# Design review: a minibinder against a response regulatory domain-containing protein

Target, a response regulatory domain-containing protein: MRILVVDDDPLAGELVGAVLEDAGHDIVLAGNAMEALDALEAPDGKIPDLIISDMHMPVVSGIDLFRTLRDQNLDIPFLLLTGDDPAGLWAEEPRLTGCLMKDAALEDVLPQAVADLPNR

Starting design, a 67-residue minibinder: PSKREEAIMQLAARMMEKLMERAEEIKEMGSAGGNYERKRRQLKEDIEYFKDYMRQMGEYLERKANQ

Structure prediction before any mutation:
């Protein structure tokens, strides 16, 4: 899959990207919301199949980014990463494709979580 | 405008709205508030983030005009 990883912490983004590259995915990294939106119109016509975004970014959250995309009918699957209460966040925004804990286990669970996404 | 261009503009509007709300909250709390200086410093940093987002939008507009 072509996966856009959005995280304002470059080390966290690189780690998530490396884990998913090892699982056989093509990774695009974005360090901020403008880079993320810029990645949605690739010159080769290939847009991401999946967005994985950190919840906590300066000014606008990962949920704000998600809602902006859905308001513009950009329906790309969207996984949210959070350091606090993923179940609560997912209950607040059930349209998310998923919500995962950003902890030490993320590297172990993320490839399988991506593989378990609906294949439609 | 494209769906991507609409999203870029809408996100800028969300940023401005959030920053205006935080500036008003800091004004209402006043310098006697226990977290006043920390909140002012954080707002200042977030305004710089917003300025950079707007700068990138300007660069996008320049690229579009040259196509």
């Amino acid at each position: 899959m072509r996966i856009l990883v959005v995280d304002d912490d470059p080390l966290a983004g690189e780690l998530v990207g490396a884990v998913l590259e090892d699982a056989g995915h093509d990774i695009v990294l974005a360090g901020n919301a403008m880079e993320a939106l810029d990645a949605l119109e690739a010159p080769d016509g290939k847009i991401p199949d999946l967005i994985i975004s950190d919840m906590h970014m300066p000014v606008v959250s990962g949920i704000d980014l998600f809602r902006t995309l859905r308001d513009q009918n950009l329906d790309i699957p969207f996984l949210l990463l959070t350091g606090d209460d993923p179940a609560g966040l997912w209950a607040e925004e059930p349209r998310l494709t998923g919500c995962l804990m950003k902890d030490a286990a993320l590297e172990d669970v993320l490839p399988q979580a991506v593989a378990d996404l609906p294949n439609r | 405008p494209s769906k991507r261009e609409e999203a870029i503009m809408q996100l800028a509007a969300r940023m401005m709205e959030k920053l205006m709300e935080r500036a008003e909250e800091i004004k209402e709390m006043g310098s006697a508030g226990g977290n006043y200086e920390r909140k002012r410093r954080q707002l200042k940093e977030d305004i710089e983030y917003f300025k950079d987002y707007m700068r990138q939008m300007g660069e996008y507009l320049e690229r579009k005009a040259n196509q």

The target's site combined a hydrophobic helical patch (A33, M34, L37, L40), a loop (P58, V59, V60) and a more polar helical face (D64, T68, D71, Q72). The binder's first helix lay across all three, while its second met the loop and the region around target M34. All structures and binding outcomes here were computed rather than measured.

Below, target residues are labelled as such, and all others belong to the binder. Each trial was compared with the baseline, the best design up to that point, and mutations were carried forward only where stated.

## 1. E6->R and M57->F

The E6->R, M57->F variant was predicted to bind better and became the baseline. On the first helix, R6 kept glutamate's contact with target Q72 and added a hydrogen bond to it. On the second, F57 only grazed target M34, as methionine had. The new bond may have helped, but neither mutation was tested alone.

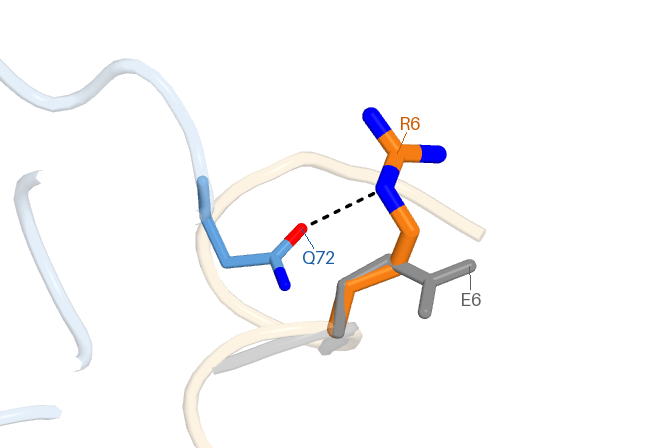
E6->R beside target Q72, with the old side chain gray, the new one orange and target residues blue. Only one of the repeated predictions is pictured each time, with dashes for its possible hydrogen bonds; a bond that most other predictions lack is treated as absent in the text.

## 2. R6->F, L11->F and K18->Y

For R6->F, L11->F and K18->Y, the predicted call was much weaker binding. The variant could not be placed reliably on the target. In the baseline, R6 had bonded to target Q72, L11 had nestled among target L37, V60, L65 and T68, and K18 had paired with target D64. Three aromatic rings may have crowded the first helix's binding face.

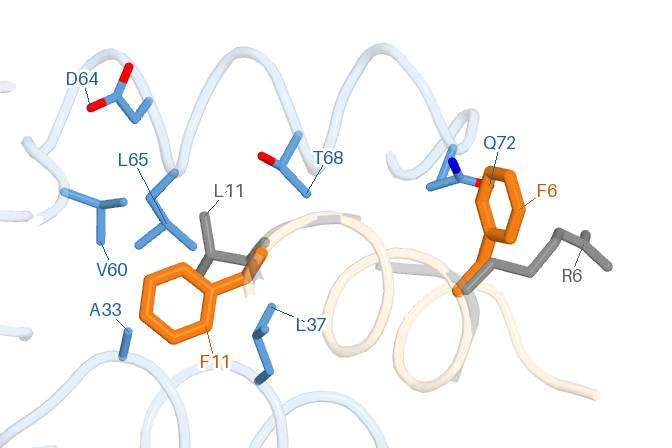
L11->F and R6->F laid onto the baseline's pose, near target L37, V60, L65, T68 and Q72.

## 3. R14->K

With R14->K, recognition of the target was expected to improve, and the mutation joined the baseline. This first-helix arginine had made a hydrogen bond to target T68 and a salt bridge to target D71. Lysine gave up both and rested against target V60. Its flexible carbon chain may suit that valine, though the contacts alone did not explain the gain.

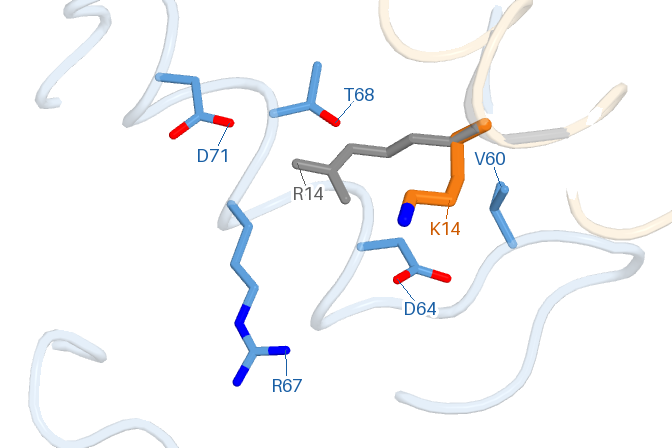
R14->K with target V60, D64, T68 and D71.

## 4. M15->F

Following M15->F, the modelled complex showed greatly impaired binding. Both side chains lay against target V59 and V60, but with the ring present, K14 lost target V60 and R22 lost a hydrogen bond to the backbone of target V59. Flexible methionine probably fitted this loop in a way that rigid phenylalanine could not.

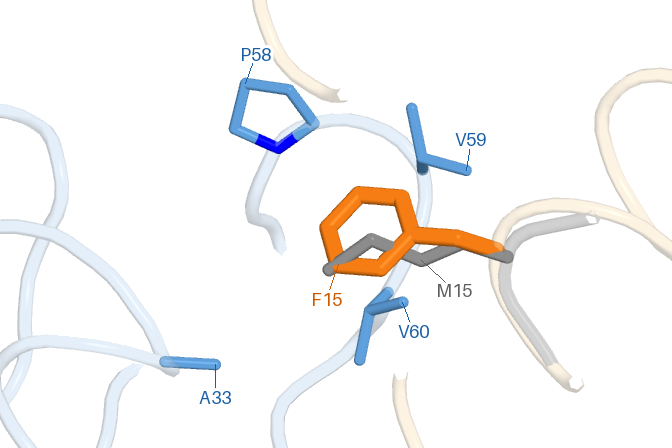
M15->F with target P58, V59 and V60.

## 5. L11->R

When L11->R was introduced, the predicted complex was far weaker. No dependable binding arrangement emerged. Leucine had occupied the largely nonpolar surface formed by target L37, V60, L65 and T68, where burying a longer, charged side chain would probably be costly.

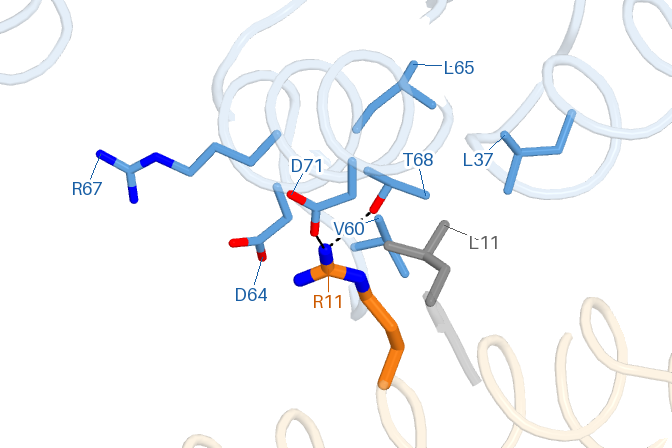
L11->R with target L37, V60, L65 and T68.

## 6. Y53->Q

According to the model, Y53->Q likely diminished binding sharply. From the second helix, tyrosine had covered target A33 and M34, whereas glutamine reached only the latter. Nearby Y49 also lost its hydrogen bond to the backbone of target A33. The broad ring seemed both to cover this patch and to support its neighbour.

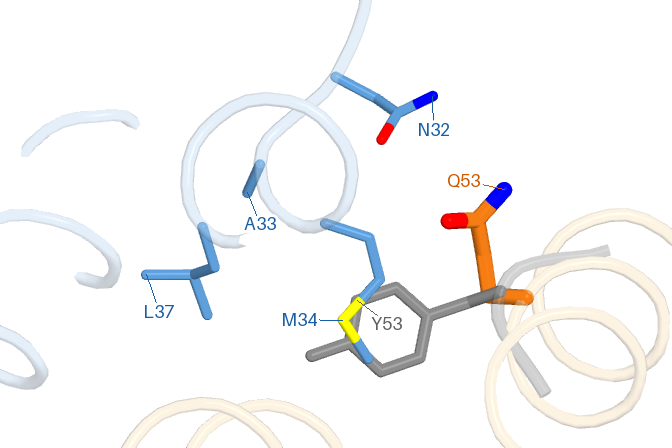
Y53->Q with target N32, A33 and M34.

## 7. L11->V and F57->I

The L11->V, F57->I variant was predicted to bind far worse. Valine retained target V60 and T68 but fell short of target L37 and L65, and isoleucine lost the contact that F57 made with target M34 in this baseline. Both replacements were hydrophobic but smaller, suggesting that reach mattered at one or both positions.

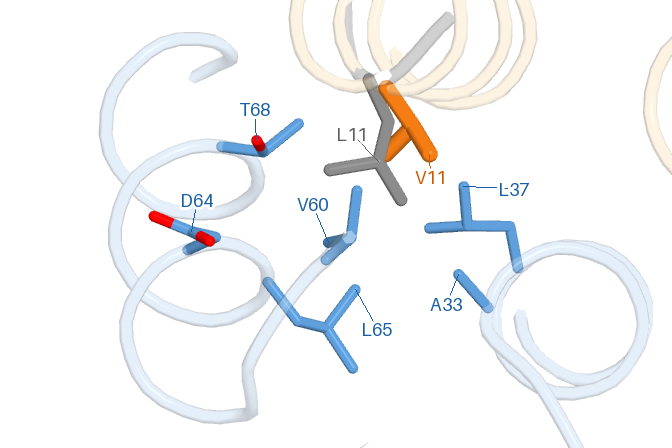
L11->V with target L37, V60, L65 and T68.

## 8. K18->T

The predicted call for K18->T was essentially unchanged binding, so the baseline kept lysine. Threonine exchanged the salt bridge with target D64 for contact with target V59. Either the bridge contributed little, as is common for exposed charge pairs, or the new packing made up for it.

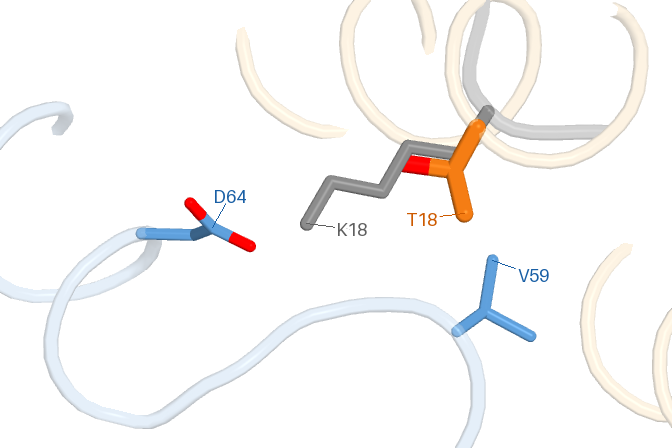
K18->T with target V59 and D64.

## 9. I8->M

With I8->M, recognition was expected to remain about the same, and the baseline stood. Methionine preserved this first-helix position's contacts with target M34 and L37 and extended to target D38. The patch appeared to accept either hydrophobic shape, with no clear reward for the extra reach.

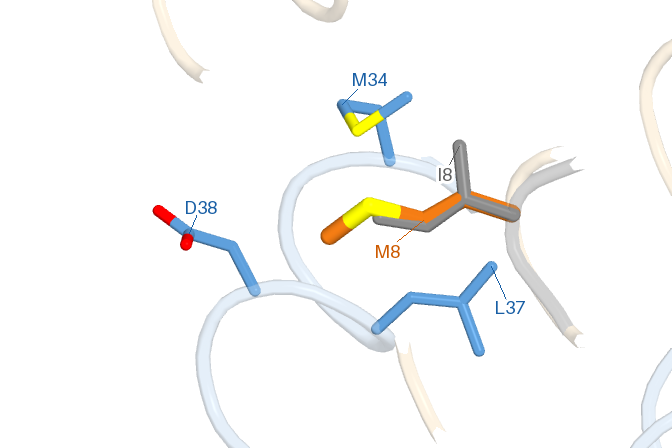
I8->M with target M34, L37 and D38.

## 10. R6->D and F57->M

Following R6->D and F57->M, computed binding fell steeply. Aspartate still touched target Q72, while methionine only brushed target M34, against which phenylalanine had rested. A negative charge near target D71, thinner packing, or both could have been responsible. This agreed with trial 1, but again the two positions changed together.

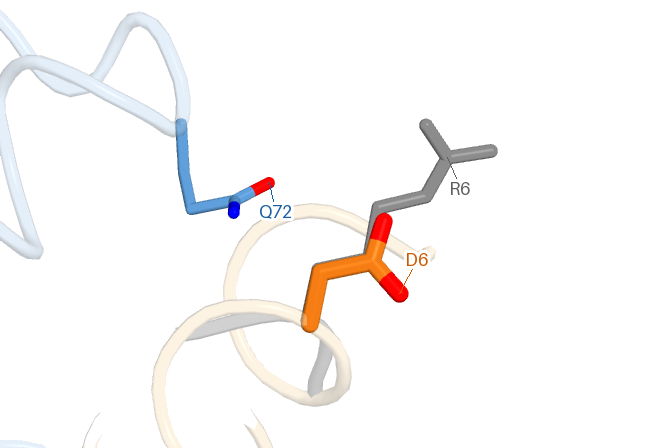
R6->D beside target Q72.

## 11. K3->R and Y49->F

When K3->R and Y49->F were introduced, the modelled complex was much weaker. Near the binder's N-terminus, arginine kept lysine's contacts with target N73 and L74 and added target Q72. F49 still met target N32 and V59 but lost target P58 and, lacking a hydroxyl, the bond to the backbone of target A33. That made Y49->F the likelier cause, though it was not isolated.

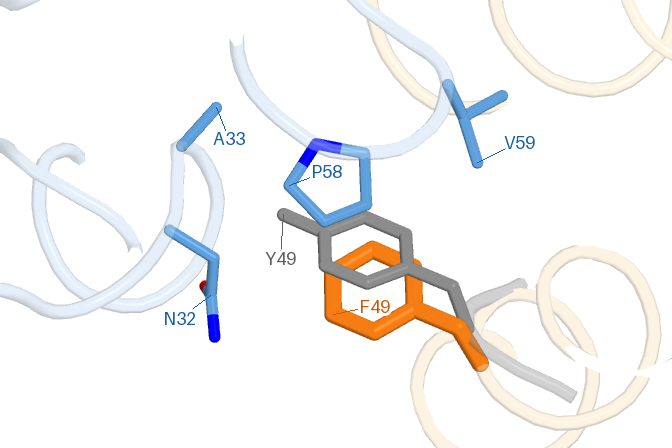
Y49->F with target N32, A33, P58 and V59.

## 12. R22->Y, Y49->L and Y53->H

The model indicated that R22->Y, Y49->L and Y53->H together likely reduced binding greatly. Y22 lost arginine's bond to the backbone of target V59. L49 merely skimmed target N32, giving up tyrosine's other contacts. H53 kept target M34 and hydrogen-bonded to target N32, but left target A33. The new bond apparently could not offset the combined losses.

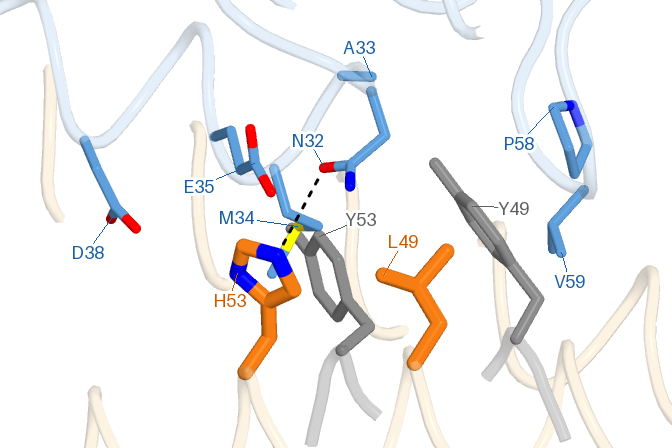
Y49->L and Y53->H with target N32, A33, M34, P58 and V59.

## 13. K3->Q, I8->L and K18->M

The K3->Q, I8->L, K18->M variant was predicted to bind far worse. Its placement was too uncertain to assign contacts. Previously, K3 had held target N73 and L74, I8 target M34 and L37, and K18 target D64. Since trial 8 had tolerated losing that last pairing, the missing salt bridge alone was an unlikely explanation.

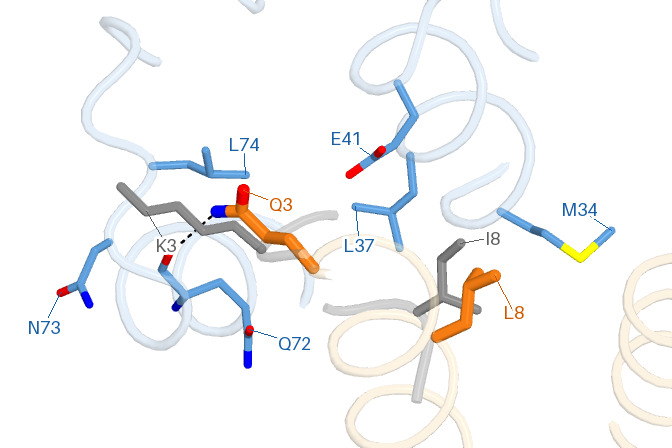
K3->Q and I8->L with target M34, L37, N73 and L74.

## 14. S2->A

For S2->A, the predicted call was reduced binding. Serine, in the loop before the first helix, had made only glancing contact with target E41, and alanine made no lasting contact. So small a change explained little. Serine often stabilizes the start of a helix, and that role may have been lost.

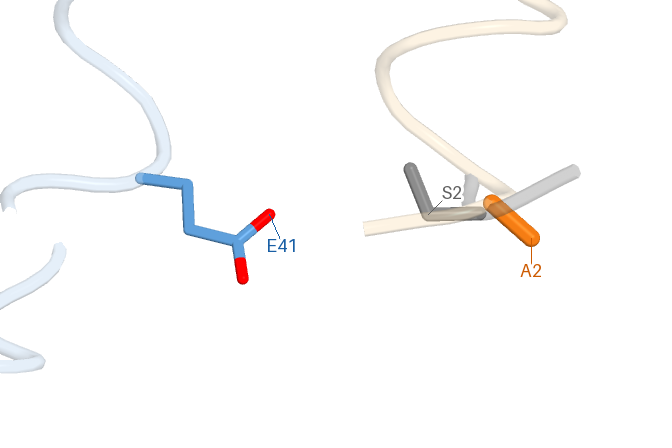
S2->A beside target E41.

## 15. R4->I, M15->I and Q56->G

With R4->I, M15->I and Q56->G, recognition was expected to deteriorate severely. I4 lost arginine's salt bridges to target D38 and E41 and its contact with target L37, while gaining target L74. I15 still met target V59 and V60, but G56 lost glutamine's contact with target M34. Branching at position 15 or a glycine loosening the second helix could also have hurt, and the causes could not be separated.

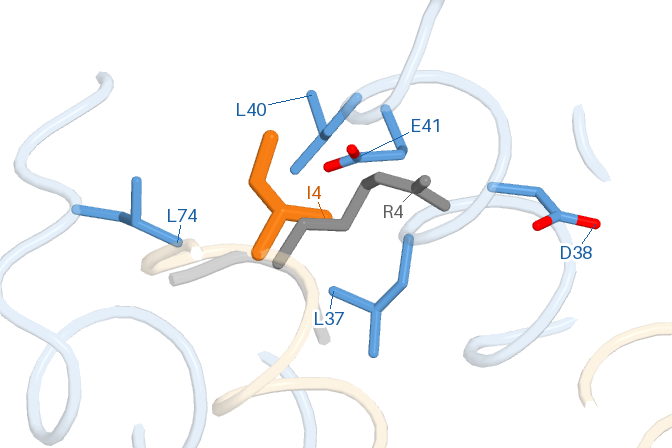
R4->I with target L37, D38, L40, E41 and L74.

## 16. R4->V, I8->M and R22->M

Following R4->V, I8->M and R22->M, the complex showed improved predicted binding, and all three were kept. V4 shed both salt bridges but stayed against target L37, L40 and E41 and added target L74. M8 again reached target D38, while M22 lost arginine's bond to target V59. S2 and Y60 gained hydrogen bonds to target E41. Compact valine may have suited the leucines while freeing that glutamate for other partners, but no single mutation could be credited.

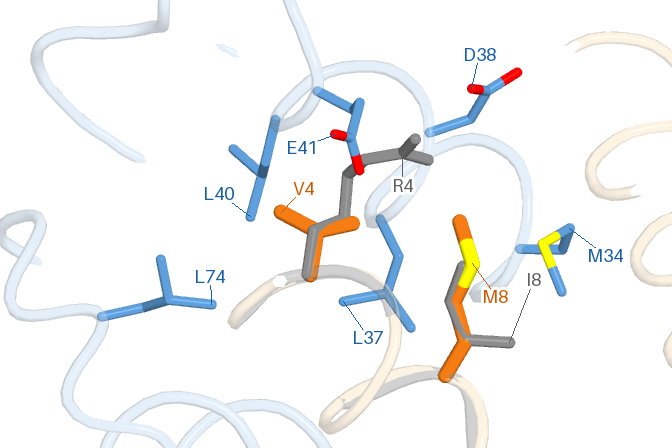
R4->V and I8->M with target M34, L37, D38, L40, E41 and L74.

## The resulting design

Best design overall: PSKVERAMMQLAAKMMEKLMEMAEEIKEMGSAGGNYERKRRQLKEDIEYFKDYMRQFGEYLERKANQ

It carried R4->V, E6->R, I8->M, R14->K, R22->M and M57->F, and was predicted to bind far better than the start, with a confidently modelled interface.

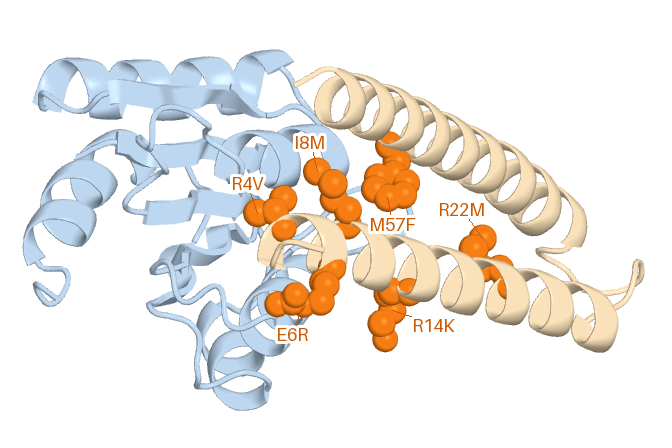
The whole final complex, with the target pale blue, the binder pale orange and side chains that differ from the start as orange spheres.

## What this target wants

The predictions favored a closely fitted hydrophobic core: leucine at binder position 11 against target V60, L65 and T68, flexible methionine at 15 on target V59 and V60, and tyrosine at 53 over target A33 and M34. Single mutations also favored lysine over arginine at 14 and serine over alanine at 2.

Combined mutations lent less direct support to tyrosine at 49, arginine at 6 with phenylalanine at 57, and valine at 4. Position 8 accepted isoleucine or methionine, and 18 accepted lysine or threonine. Salt bridges from 4, 14 and 18 appeared dispensable.

The predictions argued against arginine at 11, phenylalanine at 15 and glutamine at 53, and more tentatively against resizing L11, removing the Y49 hydroxyl or placing an acid at 6.